Designing a minibinder against a bacterial anti-sigma factor antagonist

A phenylalanine, set among leucines and bordered by arginines, serines and a lysine, marks the site explored here on a bacterial anti-sigma factor antagonist. The binder is a three-helix protein of 73 residues.

Target sequence: MKYTLEPFKHCDLVKISGRIDSATYPELEAALNELLEAGHFNIVLDMSEVEFISSAGLRLLINVQKACRKLDRGELVLAAPSERVRSALDLAGFIPLFRIEDDVLHAVGSF

Starting binder: MSKISRLIERLLDKFGGRSDDAEELAEEVKRAIREEFREEGVNLLDDDAQDEVLDIFERIEEEAERRARERRQ

A model of the two together, with the target as the first chain:
């Protein structure tokens, strides 16, 4: 798994590639927690190159979303998830918990 | 052994002969378990229900991977 971080005027864009599973999620968790600790609660997660997400990865996304939304501070937006990633969210029943955008630039611009 | 653990084992046995891929096996078992939650009216907007689903899914993933490892040996 690899990621990049790009700050924008109203949000932060985190692009992820590879697998989000129990072996790899700690690196992503650390990166997202650094944003939260810096007071950055508007996060776009570009998932266009994410191949797979496990239940450990889903737990991370849920926890970050709750942290972002606390006191109405912001939100985590999932951008361009693959059919497999979208299916994993759907299987867990978590689709309604996220704003999901097909277009990464639209997601960034919506903040 | 809990009721949900026995159900997970039965479903893994049921679907295990049809797939060699641990991730595919886990997906089939998760689908069957998720339908059970829907029939019981579980509200997944509730934090405790979210945690329970994730805990169960983690157990399914772990057991499916264990079975796949045993086949490779």

All structures and effects on binding are computed from a model's assessment of the interface, and none is measured. Each variant is compared with its parent, the best design so far. Mutations are always in the binder, and the residues they touch are the target's.

Variant 1. What happens when Leu54 goes to Gln and Glu61 to Ser? Both sit on helix 3, where Leu54 rests against the target's Ser55, Arg59 and Phe94. Glu61 touches Ser54 and hydrogen bonds to the side chain and backbone of Ser55. Prediction: the effect is strongly negative, and the parent stays. The model cannot place this binder reliably. Lost nonpolar packing, lost hydrogen bonds or both could be responsible.

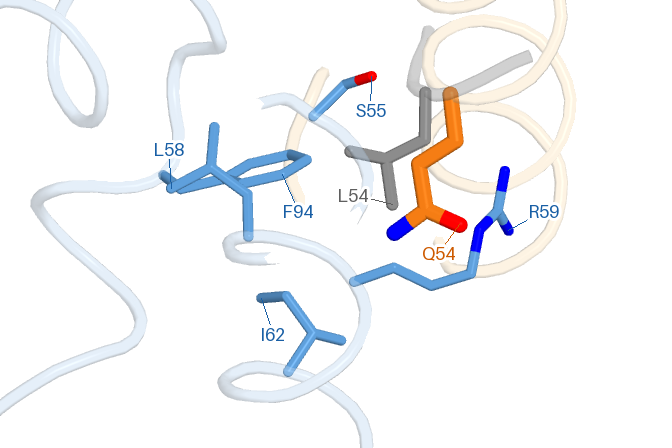
Leu54 to Gln, overlaid on the parent's pose, with the old side chain gray, the new one orange, and target residues including Ser55, Arg59 and Phe94 blue. These views use one predicted model apiece and draw its polar contacts as dashes; the description keeps to bonds found in a majority of the models.

Variant 2. How does the design fare with Phe57 to Gly and Glu61 to Trp? Phe57, on helix 3, covers the target's Leu91 and Ala92, while Glu61 bonds to Ser55. Prediction: a large negative effect rules the variant out. No trustworthy arrangement emerges. Glycine probably leaves a gap and loosens the helix, and tryptophan cannot accept hydrogen bonds as a carboxylate does.

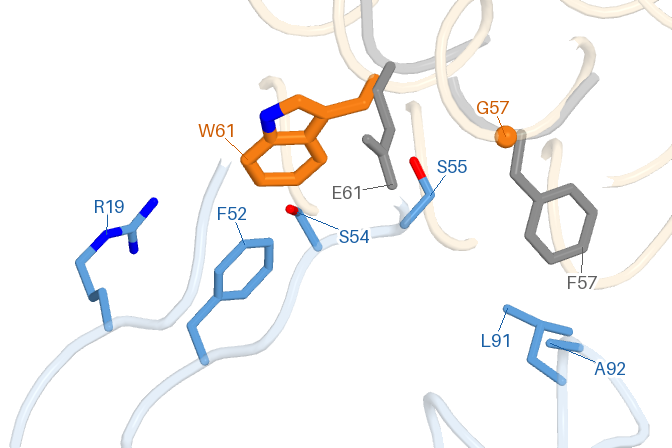
Glu61 to Trp and Phe57 to Gly, overlaid on the parent's pose, near target Ser54, Ser55, Leu91 and Ala92.

Variant 3. What follows from Glu23 to Arg, Arg34 to Leu and Glu61 to Asp? On helix 2, Glu23 forms salt bridges with the target's Arg19 and Arg84 and touches Phe52, while Arg34 lies against Leu91 and bonds to its backbone. Glu61 engages Ser55. Prediction: strongly negative, so the parent is kept. The binder's position becomes uncertain. Arg23 may repel the target's arginines, leucine has no side-chain hydrogen bond to offer, and aspartate may fall short of Ser55.

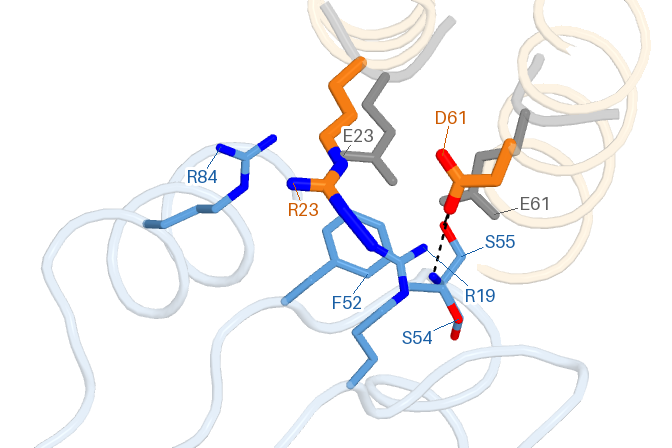
Glu23 to Arg and Glu61 to Asp, with target Arg19, Phe52, Ser55 and Arg84.

Variant 4. What about Arg18 to Tyr and Leu45 to Glu, both in loops? Arg18 has no lasting contact, and Leu45 only grazes the target's Leu97. Prediction: the effect is neutral, and the parent stays. Neither new residue holds a contact, which suggests that little was at stake.

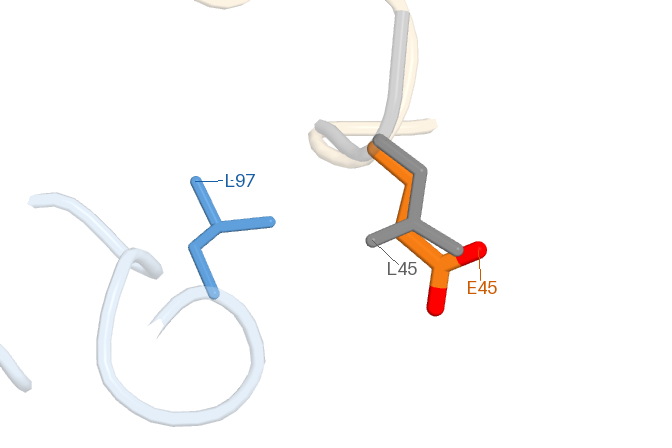
Leu45 to Glu, beside target Leu97.

Variant 5. How does helix 3 respond to Leu54 to Arg and Glu58 to Tyr? Leu54 sits against the target's Ser55, Arg59 and Phe94, and Glu58 brushes Ser55 and Arg59. Prediction: the effect is large and negative, and the variant is dropped. The model finds no dependable complex. A positive charge between Arg59 and Phe94 is a plausible cause, though the bulky tyrosine may contribute.

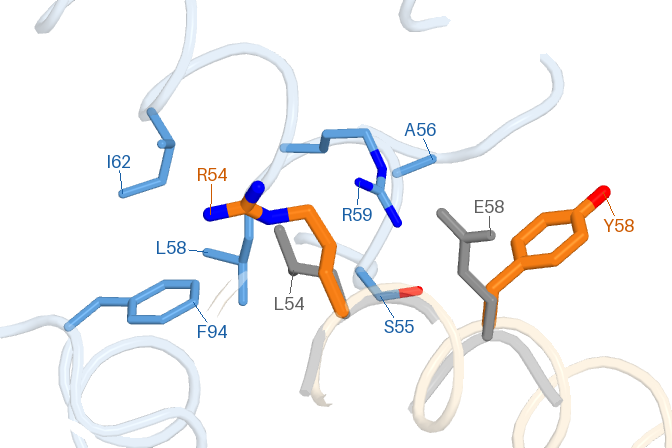
Leu54 to Arg and Glu58 to Tyr, overlaid on the parent's pose, near target Ser55, Arg59 and Phe94.

Variant 6. What comes of Leu44 to Pro, Glu58 to Ala and Arg72 to Asn? Loop residue Leu44 touches the target's Gly93. On helix 3, Glu58 skims Ser55 and Arg59, and Arg72 has no steady partner. Prediction: the effect is positive, and this variant becomes the parent. Pro44 reaches both Gly93 and Phe94, Ala58 grazes Ser55, and Asn72 stays free. The binder's Arg34 shifts its hydrogen bond from the backbone of Leu91 to that of Asp90. Proline may steady the loop against the nonpolar patch, but its contribution is not isolated.

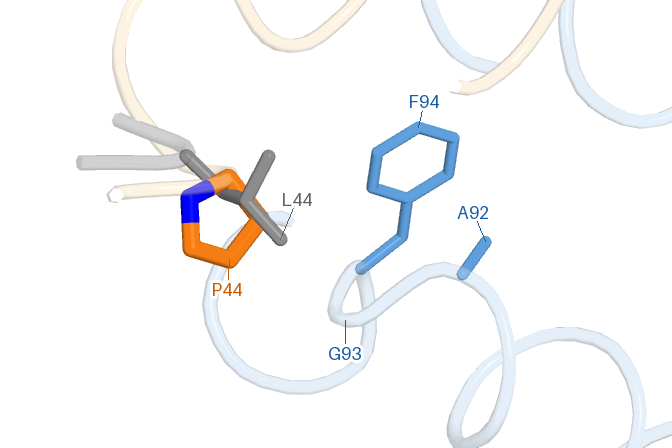
Leu44 to Pro, with target Ala92, Gly93 and Phe94.

Variant 7. What do Lys30 to His and Phe57 to Tyr do? Lys30, on helix 2, now only brushes the target's Leu91, while Phe57 covers Leu91 and Ala92. Prediction: negative, so neither is kept. His30 has no steady contact, and Tyr57 retains its packing and bonds to the Leu91 backbone. However, the binder's Arg34 lets go of Asp90, and its Val53 leaves Ala92. Accommodating the hydroxyl may cost more than the new bond returns.

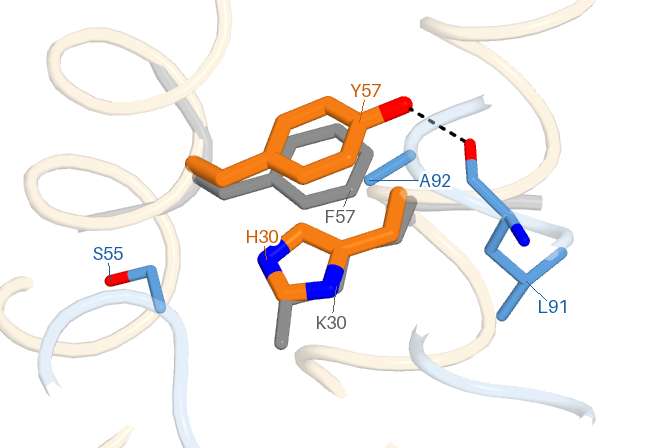
Phe57 to Tyr and Lys30 to His, with target Ser55, Leu91 and Ala92.

Variant 8. What if helix 3 takes Asp47 to Trp and Asp55 to Tyr? These aspartates form salt bridges with the target's Lys66 and Arg59, respectively. Prediction: a negative effect leaves the parent in place. Trp47 leans on Lys66, Tyr55 hardly reaches Arg59, and the binder's Arg34 loses its bond to Asp90. Aromatic contact appears a poor substitute for charge pairing here.

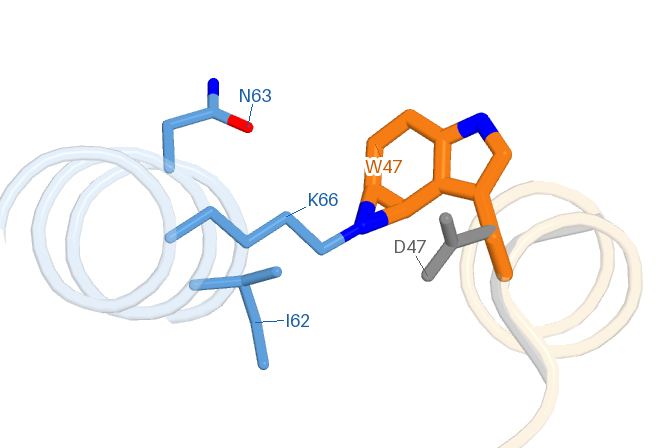
Asp47 to Trp, with target Ile62, Asn63 and Lys66.

Variant 9. Where do Glu23 to Lys and Glu61 to Met lead? Glu23 pairs with the target's Arg19 and Arg84, and Glu61 bonds to Ser55. Prediction: the effect is strongly negative, and both are discarded. The contacts cannot be read reliably. Lysine would face like charges, and methionine has glutamate's reach without its carboxylate, so either could do harm.

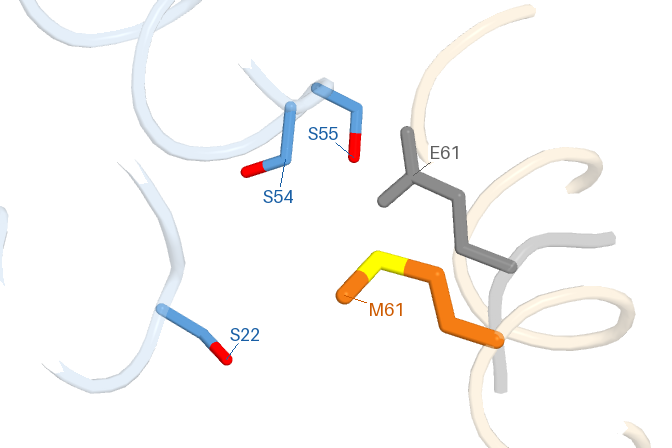
Glu61 to Met, overlaid on the parent's pose, near target Ser22, Ser54 and Ser55.

Variant 10. What results from Leu7 to Arg and Val53 to Ile? Leu7, on helix 1, has no steady contact, while Val53, on helix 3, touches the target's Ala92. Prediction: a positive effect makes this the new parent. Ile53 spans Ala92 and Phe94, and Arg7 stays off the interface. The binder's Lys30 settles against Leu91, and its Arg34 exchanges the Asp90 bond and Leu91 packing for bonds to the Leu91 and Ala92 backbones. Isoleucine's extra carbon plausibly fills spare room, although Arg7 could help indirectly.

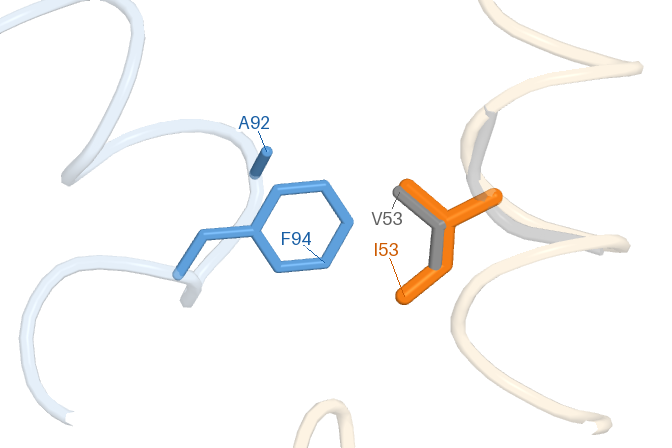
Val53 to Ile, with target Ala92 and Phe94.

Variant 11. How do Asp51 to Ser and Glu61 to Gly compare with this parent? On helix 3, Asp51 forms a salt bridge with the target's Arg59, and Glu61 meets Ser54 and Ser55. Prediction: strongly negative, and the parent stands. The model settles on no reliable placement, probably because neither new residue can replace the interactions of an acid.

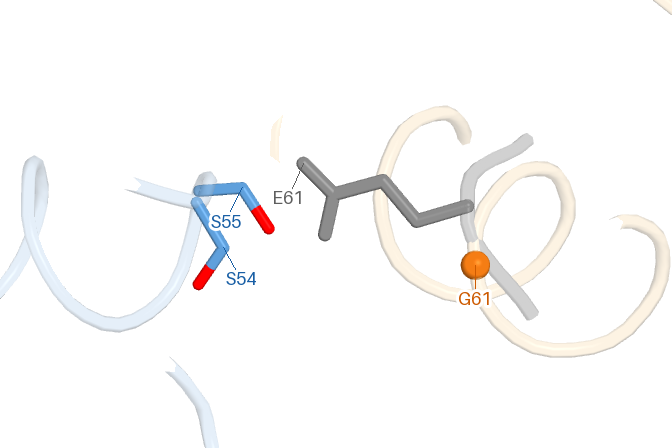
Glu61 to Gly, overlaid on the parent's pose, near target Ser54 and Ser55.

Variant 12. What happens with Pro44 to Val, Ala58 to Gly and Glu61 to Val? Pro44 rests on the target's Gly93 and Phe94, Ala58 now has a backbone hydrogen bond to Ser55, and Glu61 bonds to the same serine. Prediction: the negative effect is large, and nothing carries forward. The complex is too uncertain to inspect. Losing Glu61 is the recurring suspect, though a looser loop or helix could add to it.

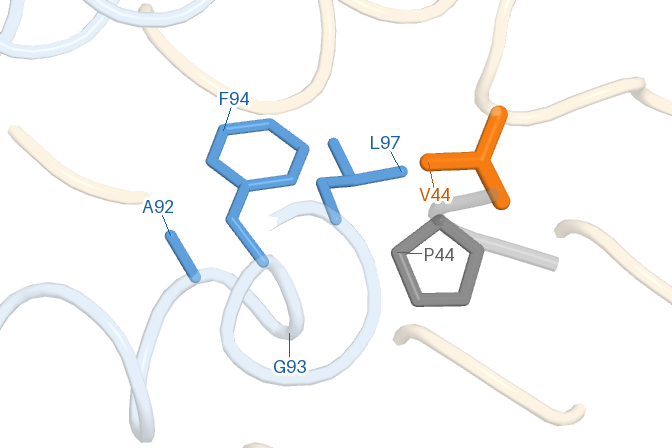
Pro44 to Val, with target Ala92, Gly93, Phe94 and Leu97.

Variant 13. What is the effect of Asp47 to Asn and Phe57 to Leu? Asp47 pairs with the target's Lys66, and Phe57 covers Leu91 and Ala92. Prediction: it is negative, and the parent remains. Asn47 holds Lys66 by a hydrogen bond, and Leu57 reaches only Ala92. The binder's Arg34 returns to Asp90 and to packing against Leu91, giving up its Leu91 bond and its hold on Ala92. Lost charge pairing and reduced coverage may both matter.

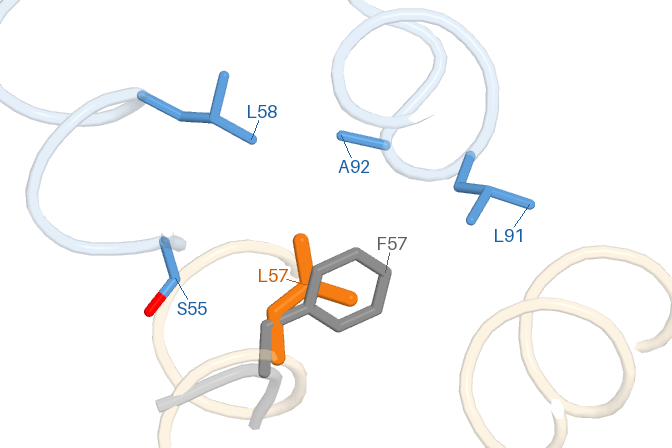
Phe57 to Leu, with target Ser55, Leu58, Leu91 and Ala92.

Variant 14. How does the design take Lys3 to Arg and Lys14 to Glu on helix 1, with Glu52 to Leu on helix 3? None of these has a steady target contact. Prediction: essentially no change, so the parent is retained. The replacements also stay clear of the target, which likely explains the result.

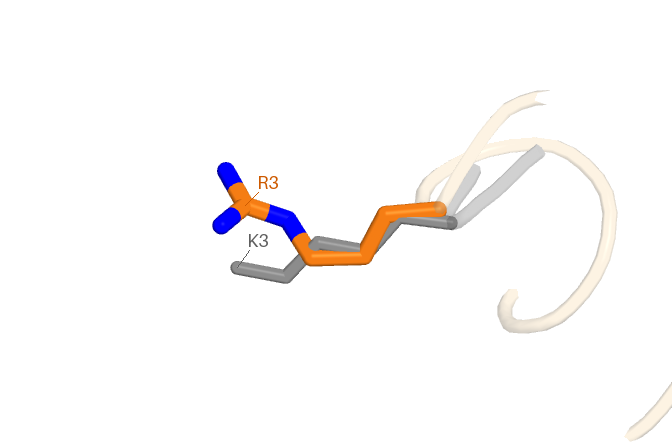
Lys3 to Arg, with no target residue close enough to draw.

Variant 15. What comes of Arg18 to Gly in a loop and Ala32 to Pro in helix 2? Neither original residue holds on to the target. Prediction: the effect is neutral, and the parent stays. The new residues form no lasting contacts. Proline usually strains a helix, so this computed tolerance says little about folding.

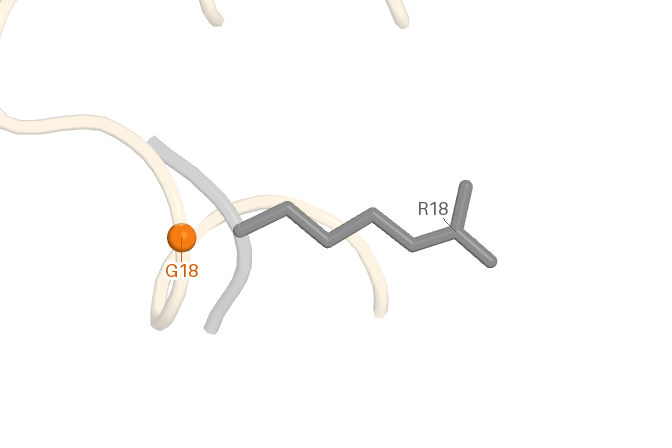
Arg18 to Gly, with no target residue near enough to show.

Variant 16. What follows from Met1 to Pro, Lys3 to Arg and Glu28 to Arg? They lie at the chain's start, on helix 1 and on helix 2, all without steady target partners. Prediction: a neutral effect, and none is adopted. The new side chains find no partners either, so the interface is probably undisturbed.

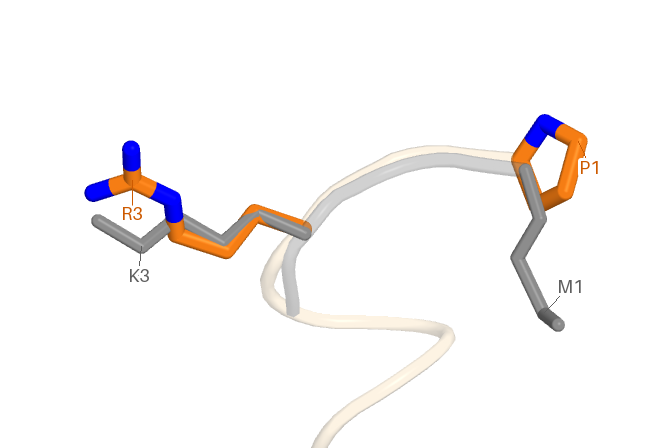
Met1 to Pro and Lys3 to Arg, with no target residue in drawing range.

Variant 17. What do Leu54 to Tyr and Ala58 to Ser bring? Leu54 now nestles among the target's Ser55, Leu58, Arg59 and Phe94, and Ala58 has its backbone bond to Ser55. Prediction: the effect is negative, and the parent holds. Tyr54 keeps Ser55 and Arg59 but loses Leu58 and Phe94, while Ser58 only grazes Ser55. The binder's Asp55 also loses its salt bridge to Arg59. The ring may fit poorly where leucine tucks in.

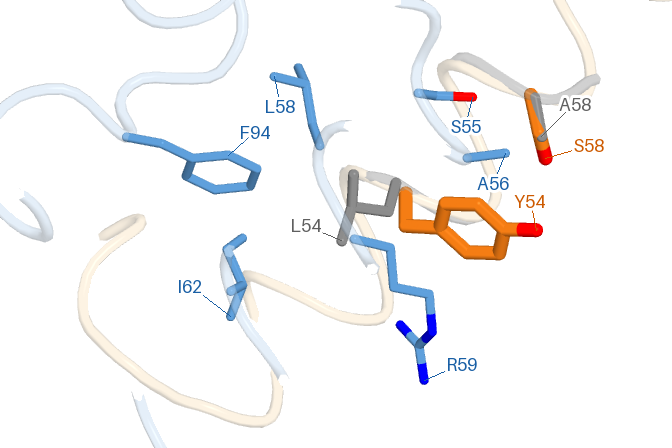
Leu54 to Tyr and Ala58 to Ser, with target Ser55, Leu58, Arg59 and Phe94.

Variant 18. What about Lys14 to Glu, Glu27 to Arg and Arg71 to Lys, on helices 1, 2 and 3? Glu27 paired with the target's Arg84 in the starting design but now only brushes Leu91, and the others have no steady contact. Prediction: neutral, so the parent is unchanged. Arg27 also brushes Leu91, and the others remain free. The charge reversal at 27 is probably tolerated because the salt bridge is already gone.

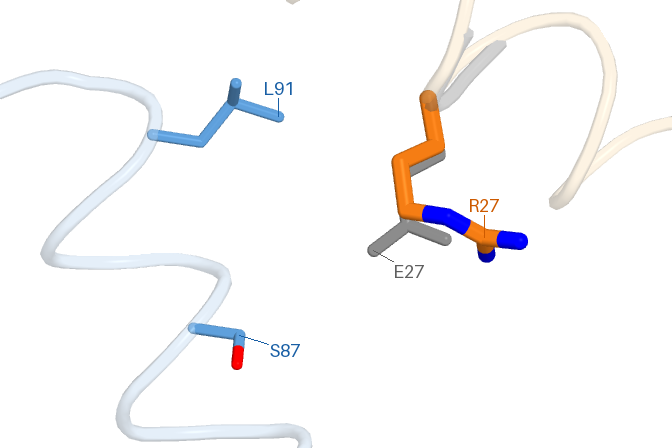
Glu27 to Arg, with target Ser87 and Leu91.

The best design is variant 10, which carries Leu7 to Arg, Leu44 to Pro, Val53 to Ile, Glu58 to Ala and Arg72 to Asn. Relative to the start, the predicted effect is strongly positive, and the interface is modelled with confidence.

Final binder: MSKISRRIERLLDKFGGRSDDAEELAEEVKRAIREEFREEGVNPLDDDAQDEILDIFARIEEEAERRARERNQ

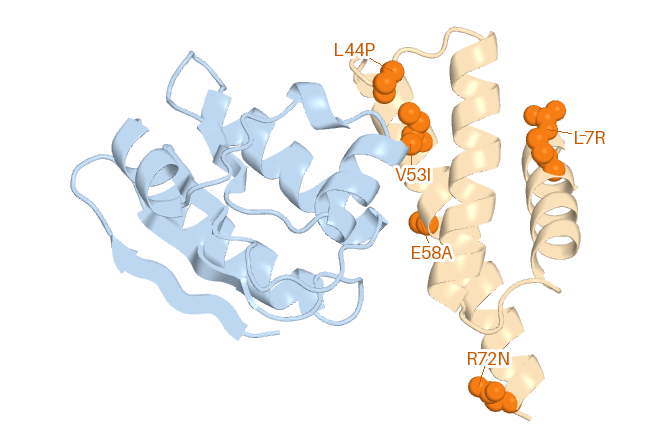
The whole final complex, with the target pale blue, the binder pale orange, and side chains that differ from the start as orange spheres.

For the target's nonpolar patch around Leu91, Ala92 and Phe94, the predictions favor closely fitting hydrophobic side chains: leucine at binder position 54, phenylalanine at 57, isoleucine at 53 and proline at 44. A small alanine at 58 accompanies them, and the binder's Arg34 bonds to the backbone at the patch's edge.

Around that patch, the predictions favor acids on the binder: Glu23 facing Arg19 and Arg84, Asp47 facing Lys66, Asp51 and Asp55 facing Arg59, and Glu61 bonding to Ser55. Every variant that replaces Glu61 is predicted to be far worse, although each also carries other mutations. The changes to avoid are removing or reversing these charges, putting polar or bulky residues at 54, and shrinking or extending the ring at 57. Positions without steady target contacts appear much freer to vary.